Scientist: The target is a bacterial CdiA-CT RNase A domain-containing protein from Streptomyces: MRTRLRDDSSASSASSFKDLTSAQRFTQAALDDVDNADRIEKWIERVERRKQNNPGWDPNNSKIQPPIELSFNDVTGSTISGTDYAQNGDRAQASDTHKVRVVLRYRDGLNPPFTVVTSMPVN

The starting antibody Fv, numbered sequentially along each chain, is: VH: EVQLAESGGGLVQPGGSLRLSCAASGFTFSPNTMHWVRQVTGNGLEWVSTILRYAWISYSDSVKGRFTVSRENAKNALFLQINGLRAGDTAVYYCARLIRIKGYYGFLWGRGTLVTVSS VL: DIQMTQSPSSLSASLGDRVTITCRASQTISSRFNWYQQKPGKAPKLLIYGASNLHIGVPSRFSGSGSGTDFTLTISSLQPEDFATYYCQQISKVDTITFGQGTRLEIK

The two are predicted to dock like this:
Amino acid sequence: MRTRLRDDSSASSASSFKDLTSAQRFTQAALDDVDNADRIEKWIERVERRKQNNPGWDPNNSKIQPPIELSFNDVTGSTISGTDYAQNGDRAQASDTHKVRVVLRYRDGLNPPFTVVTSMPVN
Amino acid sequence: EVQLAESGGGLVQPGGSLRLSCAASGFTFSPNTMHWVRQVTGNGLEWVSTILRYAWISYSDSVKGRFTVSRENAKNALFLQINGLRAGDTAVYYCARLIRIKGYYGFLWGRGTLVTVSS
Amino acid sequence: DIQMTQSPSSLSASLGDRVTITCRASQTISSRFNWYQQKPGKAPKLLIYGASNLHIGVPSRFSGSGSGTDFTLTISSLQPEDFATYYCQQISKVDTITFGQGTRLEIK
Repeated sequence: MRTRLRDDSSASSASSFKDLTSAQRFTQAALDDVDNADRIEKWIERVERRKQNNPGWDPNNSKIQPPIELSFNDVTGSTISGTDYAQNGDRAQASDTHKVRVVLRYRDGLNPPFTVVTSMPVN
Repeated sequence: EVQLAESGGGLVQPGGSLRLSCAASGFTFSPNTMHWVRQVTGNGLEWVSTILRYAWISYSDSVKGRFTVSRENAKNALFLQINGLRAGDTAVYYCARLIRIKGYYGFLWGRGTLVTVSS
Repeated sequence: DIQMTQSPSSLSASLGDRVTITCRASQTISSRFNWYQQKPGKAPKLLIYGASNLHIGVPSRFSGSGSGTDFTLTISSLQPEDFATYYCQQISKVDTITFGQGTRLEIK
């Protein structure tokens, strides 16, 4: 049985996934990557150690830093640069993205004890 | 020296159950991702299950719903409850530790325990 | 699912021979690719990690190469202790780990 995370991630005004199914697929792939999974486990261990050593500290202020990223051969979505939009307005051109960026926040009491705050395709 | 020692294998009838254990020594167990892998006699290696420290558990499709992995970090122990056993589950069962080497990953294996499902 | 296909399934060779074993992935994978050696009655031992890096204590006659879908293990001068079964492994995700079916290397 796989642990699956679900999130209401919508792309920011600068980038977007094709659809919700793609967002879920690429986000899950990024979390399942062996390097990223190792980083997530170590981050959780650090937060839980601090919580144990500092009663009254709120662990839910913790986000993994830097955010989780993964690059793909497949197109993950599209983006319009802020510079191109500022210069060209409606004529700014979207470009394909091949990476995803995921922001995780610690959530005490959940299993696993975090949620996806943001997931977006990036360059 | 790092050691993993499996136990709990044996002879069992179809439909039966066993509980496999893996005792770890020589390393800090709790932050390590652990795996179960099996090997049918004369055949290849098949991944069975992965368990991370914090409830990230996955199973191969061949064992989902029948096998349950768990760990007791305070006791440096990994477990595999294997239920509804079939002839195809006859194998040597290995536990394995995921190790990180210069940004890459590999398995370090235990010695294995034999499960035989009699026909 | 990423399938790993090894060639050959078995191989007979003489001492001092150069031996090449190949492994093909069903899709492009990263360098999260390993080779293991397994002798009868023993657990597998890590031989090569990251496609081309020798694990501690592995003799320099072993080498690994490849990327993408095609990977190769080479033994440059076969020694008596090298008769074993060799397995490739991909480990890109913690929940999708696959092994090749193995190559048995026997003395001619």

Colleague: Every structure and outcome we discuss is computed rather than measured.

Scientist: The first round pairs VH I57P in CDR-H2 with VH Y105G in CDR-H3. Is predicted binding enhanced?

Colleague: The starting design has no reliable pose, so neither Ile57 nor Tyr105 has contacts to assign. Predicted binding is diminished, and the pose stays unresolved. We keep the starting design.

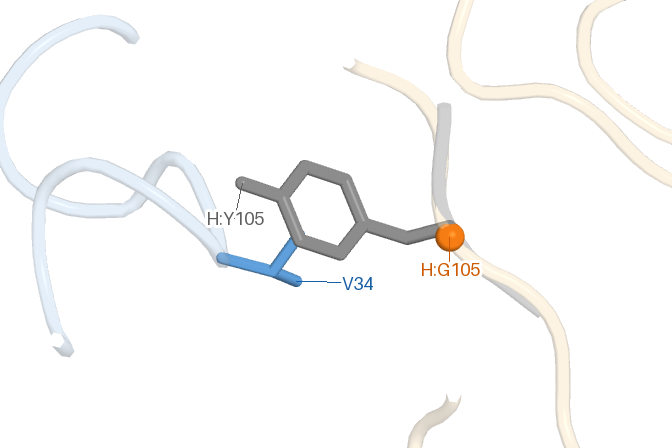
VH Y105G near target Val34, with the binders superimposed, the old side chain gray, the new orange and the target blue. Dashes in these pictures mark polar contacts in a single prediction; some don't hold up in repeat predictions, and the text doesn't count them.

Scientist: What would you expect VH Y105W alone to do?

Colleague: Probably strengthen binding, so it becomes the current lead. A pose emerges in which Trp105 rests against target Val34, Asp35 and Asp38 and hydrogen-bonds to Asp35. The indole seems to suit this helical patch, offering both a broad nonpolar face and an NH donor.

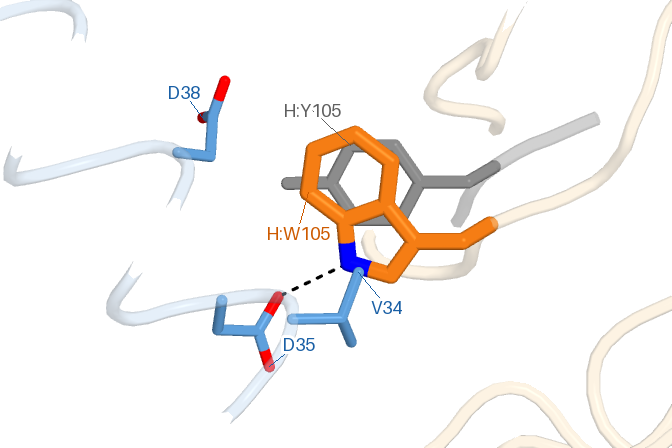
VH Y105W with target Val34, Asp35 and Asp38.

Scientist: VH Leu52, in CDR-H2, lies against target Glu41. Is modelled binding preserved, improved or reduced if L52R accompanies VH W105N?

Colleague: Greatly reduced, with no dependable pose. Losing the indole is a plausible cause, but the arginine could also be responsible.

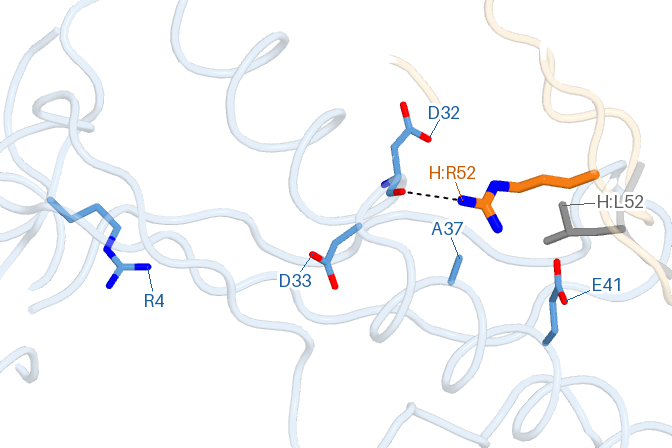
VH L52R with target residues including Ala37 and Glu41.

Scientist: In CDR-L3, VL Ser92 makes a backbone hydrogen bond with target Val34, and VL Lys93 leans on Asp32. Is the target predicted to be bound less tightly after S92T and K93G?

Colleague: No, much more tightly, and both substitutions join the current lead. Thr92 keeps the backbone bond, while Gly93 only grazes target residues 32 to 34. VL Ile91 now meets Val34, and the VH Ala55 backbone bonds to Glu41, though VH Arg53 leaves Glu45. The loop may settle closer, but neither substitution can be credited separately.

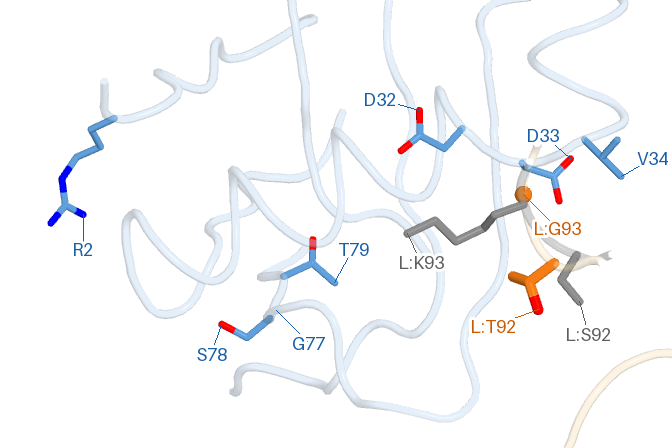
VL S92T and K93G with target residues including Asp32, Asp33 and Val34.

Scientist: VH Tyr54 lies along target Glu41, Ile44, Glu45 and Glu48, its backbone bonded to Glu41. Does Y54E enhance modelled binding?

Colleague: No, it is sharply diminished, and the pose becomes uncertain. The substitution removes a ring that covers the helix and puts a negative charge beside three glutamates, which probably repel it.

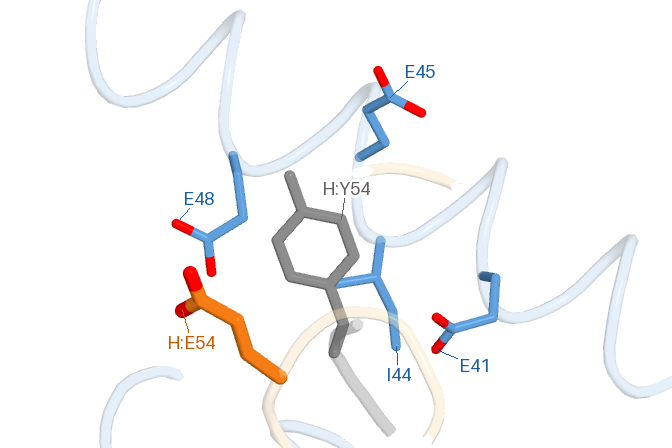
VH Y54E overlaid on the earlier pose, with target Glu41, Ile44, Glu45 and Glu48.

Scientist: VL Asp95 sits near the like-charged target Asp32. What would you expect from D95T?

Colleague: Probably little change in binding, so the current lead stands. Thr95 hydrogen-bonds to Asp32 through backbone and side chain, and VL Thr96 adds a bond. However, VH Arg100 loses its salt bridge to Asp38, which may cancel those gains.

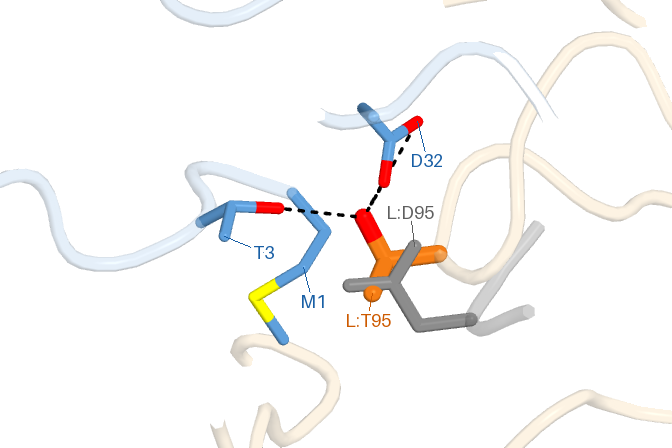
VL D95T with target Met1, Thr3 and Asp32.

Scientist: VL Arg32, in CDR-L1, forms salt bridges with target Asp33 and Asp35 and touches Val34. How does predicted binding fare after R32L?

Colleague: It is greatly reduced, and no convincing pose remains. Leucine could still offer valine a nonpolar surface, but cannot pair with the aspartates, so the positive charge looks important.

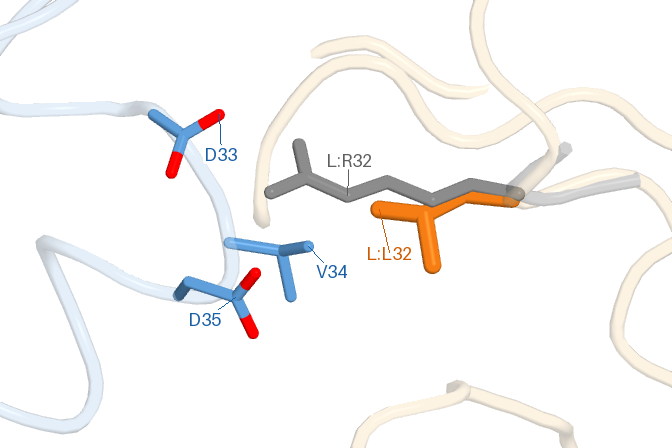
VL R32L overlaid on the earlier pose, with target Asp33, Val34 and Asp35.

Scientist: The VH Ala55 backbone bonds to target Glu41, and VH Arg100 pairs with Asp38. Should we expect looser binding after A55G and R100K?

Colleague: Yes, much looser in the model. Lys100 keeps the salt bridge, but Gly55 has no stable contact. VL Val94 also leaves target Ala37, while VH Arg53 picks up Glu45 and VH Trp56 reaches Arg4. Glycine may make CDR-H2 too flexible, though the lysine cannot be cleared.

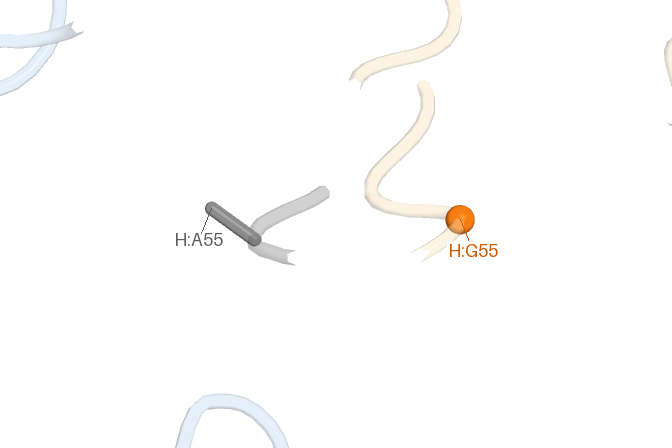
VH A55G with the binders superimposed and no target residue close enough to draw.

Scientist: VH Arg53 bonds to target Glu41 through its backbone, and VH Leu98, in CDR-H3, just brushes Val34. Do R53F and L98E enhance predicted binding?

Colleague: No, it falls steeply, leaving no trustworthy pose. Together they remove a positive charge and add a negative one, which probably suits this acidic surface poorly.

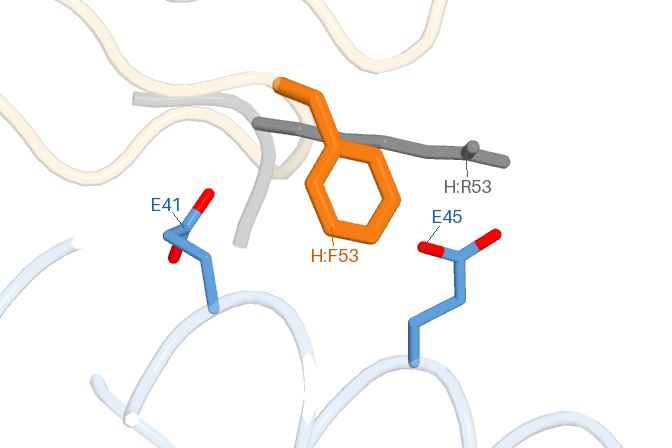
VH R53F overlaid on the earlier pose, with target Glu41 and Glu45.

Scientist: What would you expect from VH L98I with VL T92I, whose threonine makes that backbone bond to target Val34?

Colleague: Probably much weaker binding. Both isoleucines keep their predecessors' contacts, and VH Trp105 gains packing against Asp35. Yet VH Tyr54 and Ala55 lose their backbone bonds to Glu41, and VL Val94 loses Ala37. The local contacts don't explain these shifts.

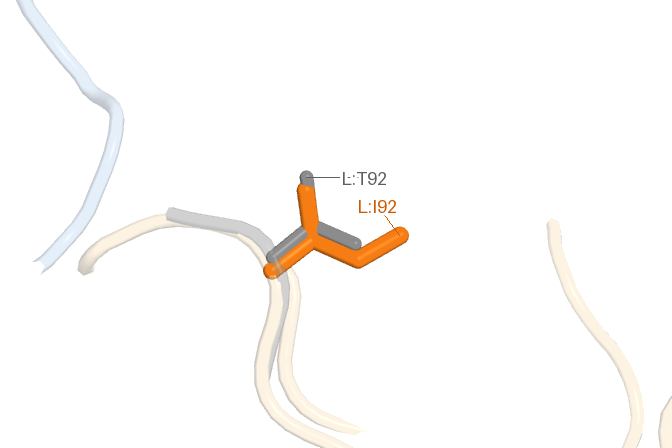
VL T92I, with no target residue near enough to draw.

Scientist: Take VH Leu98 alone, with its glancing contact to target Val34. Is modelled binding preserved, improved or reduced by L98T?

Colleague: Greatly reduced, without a reliable pose. So faint a contact hardly accounts for that. Leucine may instead support the shape of the binding loops, which would fit all three variants that replace it.

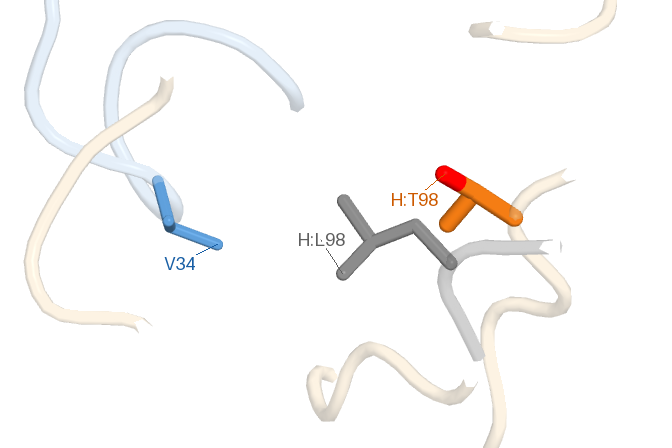
VH L98T with target Val34.

Scientist: VL Gly93 skims the target, while VL Val94 nestles against Val34 and Ala37 and makes a backbone bond with Asp32. Is binding predicted to loosen after G93D and V94T?

Colleague: Yes, considerably, and the pose is no longer credible. Aspartate would crowd target Asp32 and Asp33 with like charge, and threonine would put a hydroxyl into a nonpolar contact. Either could be costly.

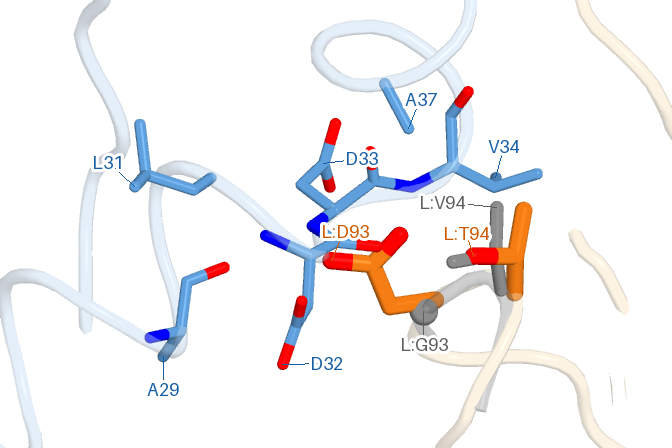
VL G93D and V94T overlaid on the earlier pose, with target residues including Asp32, Asp33, Val34 and Ala37.

Scientist: Return to VH Tyr54, along the target helix from Glu41 to Glu48, and the lightly touching VL Gly93. Do Y54R and G93Y enhance computed binding?

Colleague: No, it is diminished. Arg54 forms a salt bridge with target Glu48 but gives up tyrosine's other contacts, while Tyr93 meets Ala29, Asp32 and Asp33. VH Arg53 regains Glu45, but the VH Ala55 bond to Glu41 and the VL Ile91 contact with Val34 disappear. One salt bridge may not replace broad coverage, though the bulk at VL 93 could also matter.

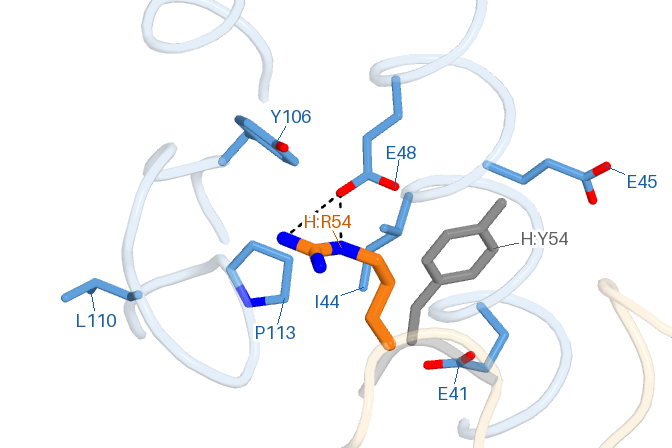
VH Y54R with target residues including Glu41, Ile44, Glu45 and Glu48.

Scientist: VH Leu52 touches target Glu41, and VH Trp105 covers Val34 and Asp38 while bonding to Asp35. What would you expect from L52S with W105M?

Colleague: Probably far weaker binding, and the model cannot place the antibody with confidence. Methionine lacks the indole's flat face and donor, and serine offers less packing than leucine. Their effects cannot be separated.

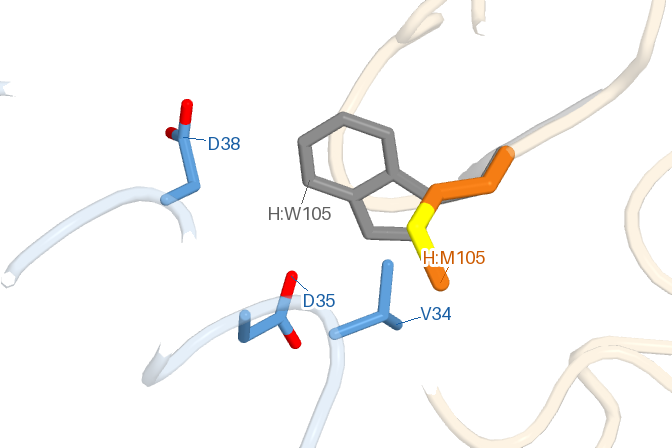
VH W105M overlaid on the earlier pose, with target Val34, Asp35 and Asp38.

Scientist: VL Thr92 holds target Val34 backbone to backbone. Is predicted binding preserved, improved or reduced following T92W?

Colleague: Preserved, and the current lead is unchanged. Trp92 keeps that bond and reaches target Ala29 and Leu70, but VL Val94 loses Ala37. There seems to be room for a ring, with no net benefit.

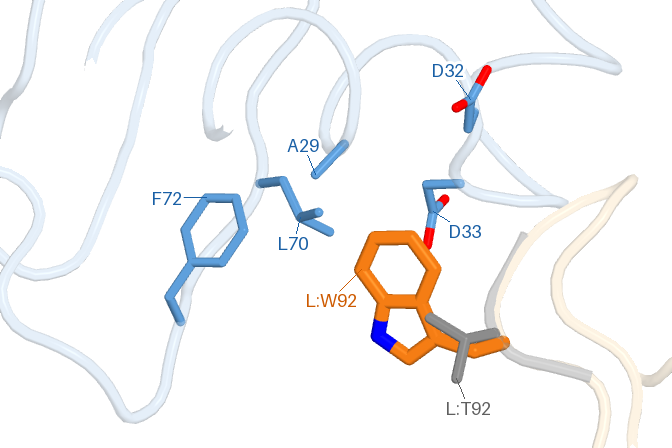
VL T92W with target residues including Ala29 and Leu70.

Scientist: Will the target be bound less tightly in the model after VH L52Q alone, replacing the leucine against Glu41?

Colleague: Yes, less tightly. Gln52 still lies against target Glu41, and VH Trp56 gains Pro112, so lost contacts don't explain it. Leucine's nonpolar shape may support CDR-H2, consistent with the arginine and serine variants.

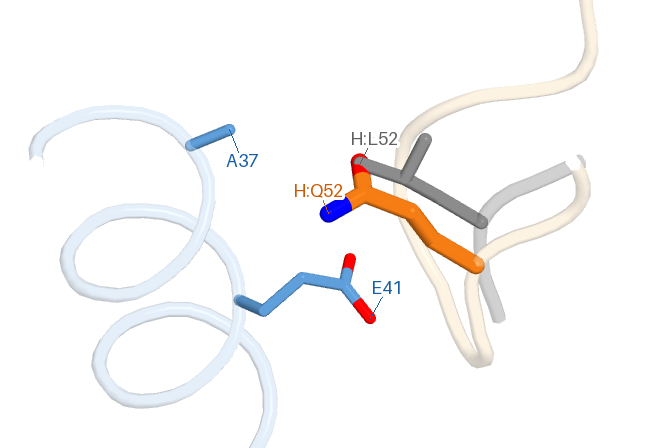
VH L52Q with target Ala37 and Glu41.

Scientist: Which design is best overall?

Colleague: The one carrying VH Y105W with VL S92T and K93G. It is predicted to bind far better than the start, with moderate confidence in its interface: VH: EVQLAESGGGLVQPGGSLRLSCAASGFTFSPNTMHWVRQVTGNGLEWVSTILRYAWISYSDSVKGRFTVSRENAKNALFLQINGLRAGDTAVYYCARLIRIKGYWGFLWGRGTLVTVSS VL: DIQMTQSPSSLSASLGDRVTITCRASQTISSRFNWYQQKPGKAPKLLIYGASNLHIGVPSRFSGSGSGTDFTLTISSLQPEDFATYYCQQITGVDTITFGQGTRLEIK

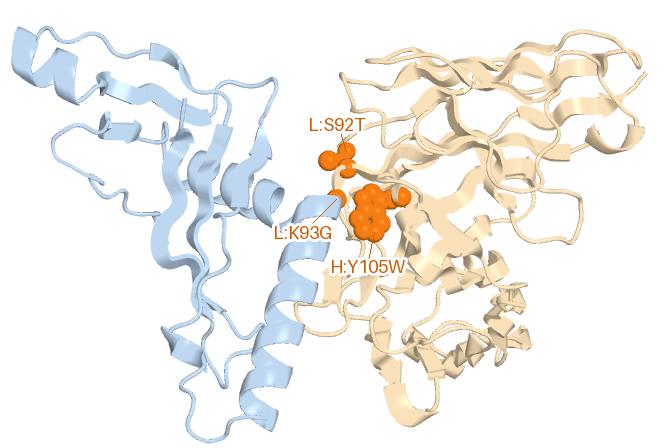
The final complex, with the target pale blue, the binder pale orange and side chains that differ from the start as orange spheres.

Scientist: What does this target want from a binder?

Colleague: The predictions favor nonpolar packing around target Val34 and Ala37, with positive charges and hydrogen-bond donors for the surrounding aspartates. That means tryptophan at VH 105, arginine at VL 32 for Asp33 and Asp35, and VH Arg100 for Asp38. VH Trp56 also covers Leu31, Asp32 and Ala37, though no substitution tests it.

In CDR-L3, they favor Thr92 with Gly93, flanked by nonpolar Ile91 and Val94, with backbone bonds to target Val34 and Asp32. Farther along the target's helical surface, they favor tyrosine at VH 54, with the backbone of VH 53 to 55 holding Glu41.

They argue against adding negative charge near this acidic face, or replacing VH Leu52 and Leu98, however modest their contacts look. New contacts bring no predicted gain in the variants that give up established ones.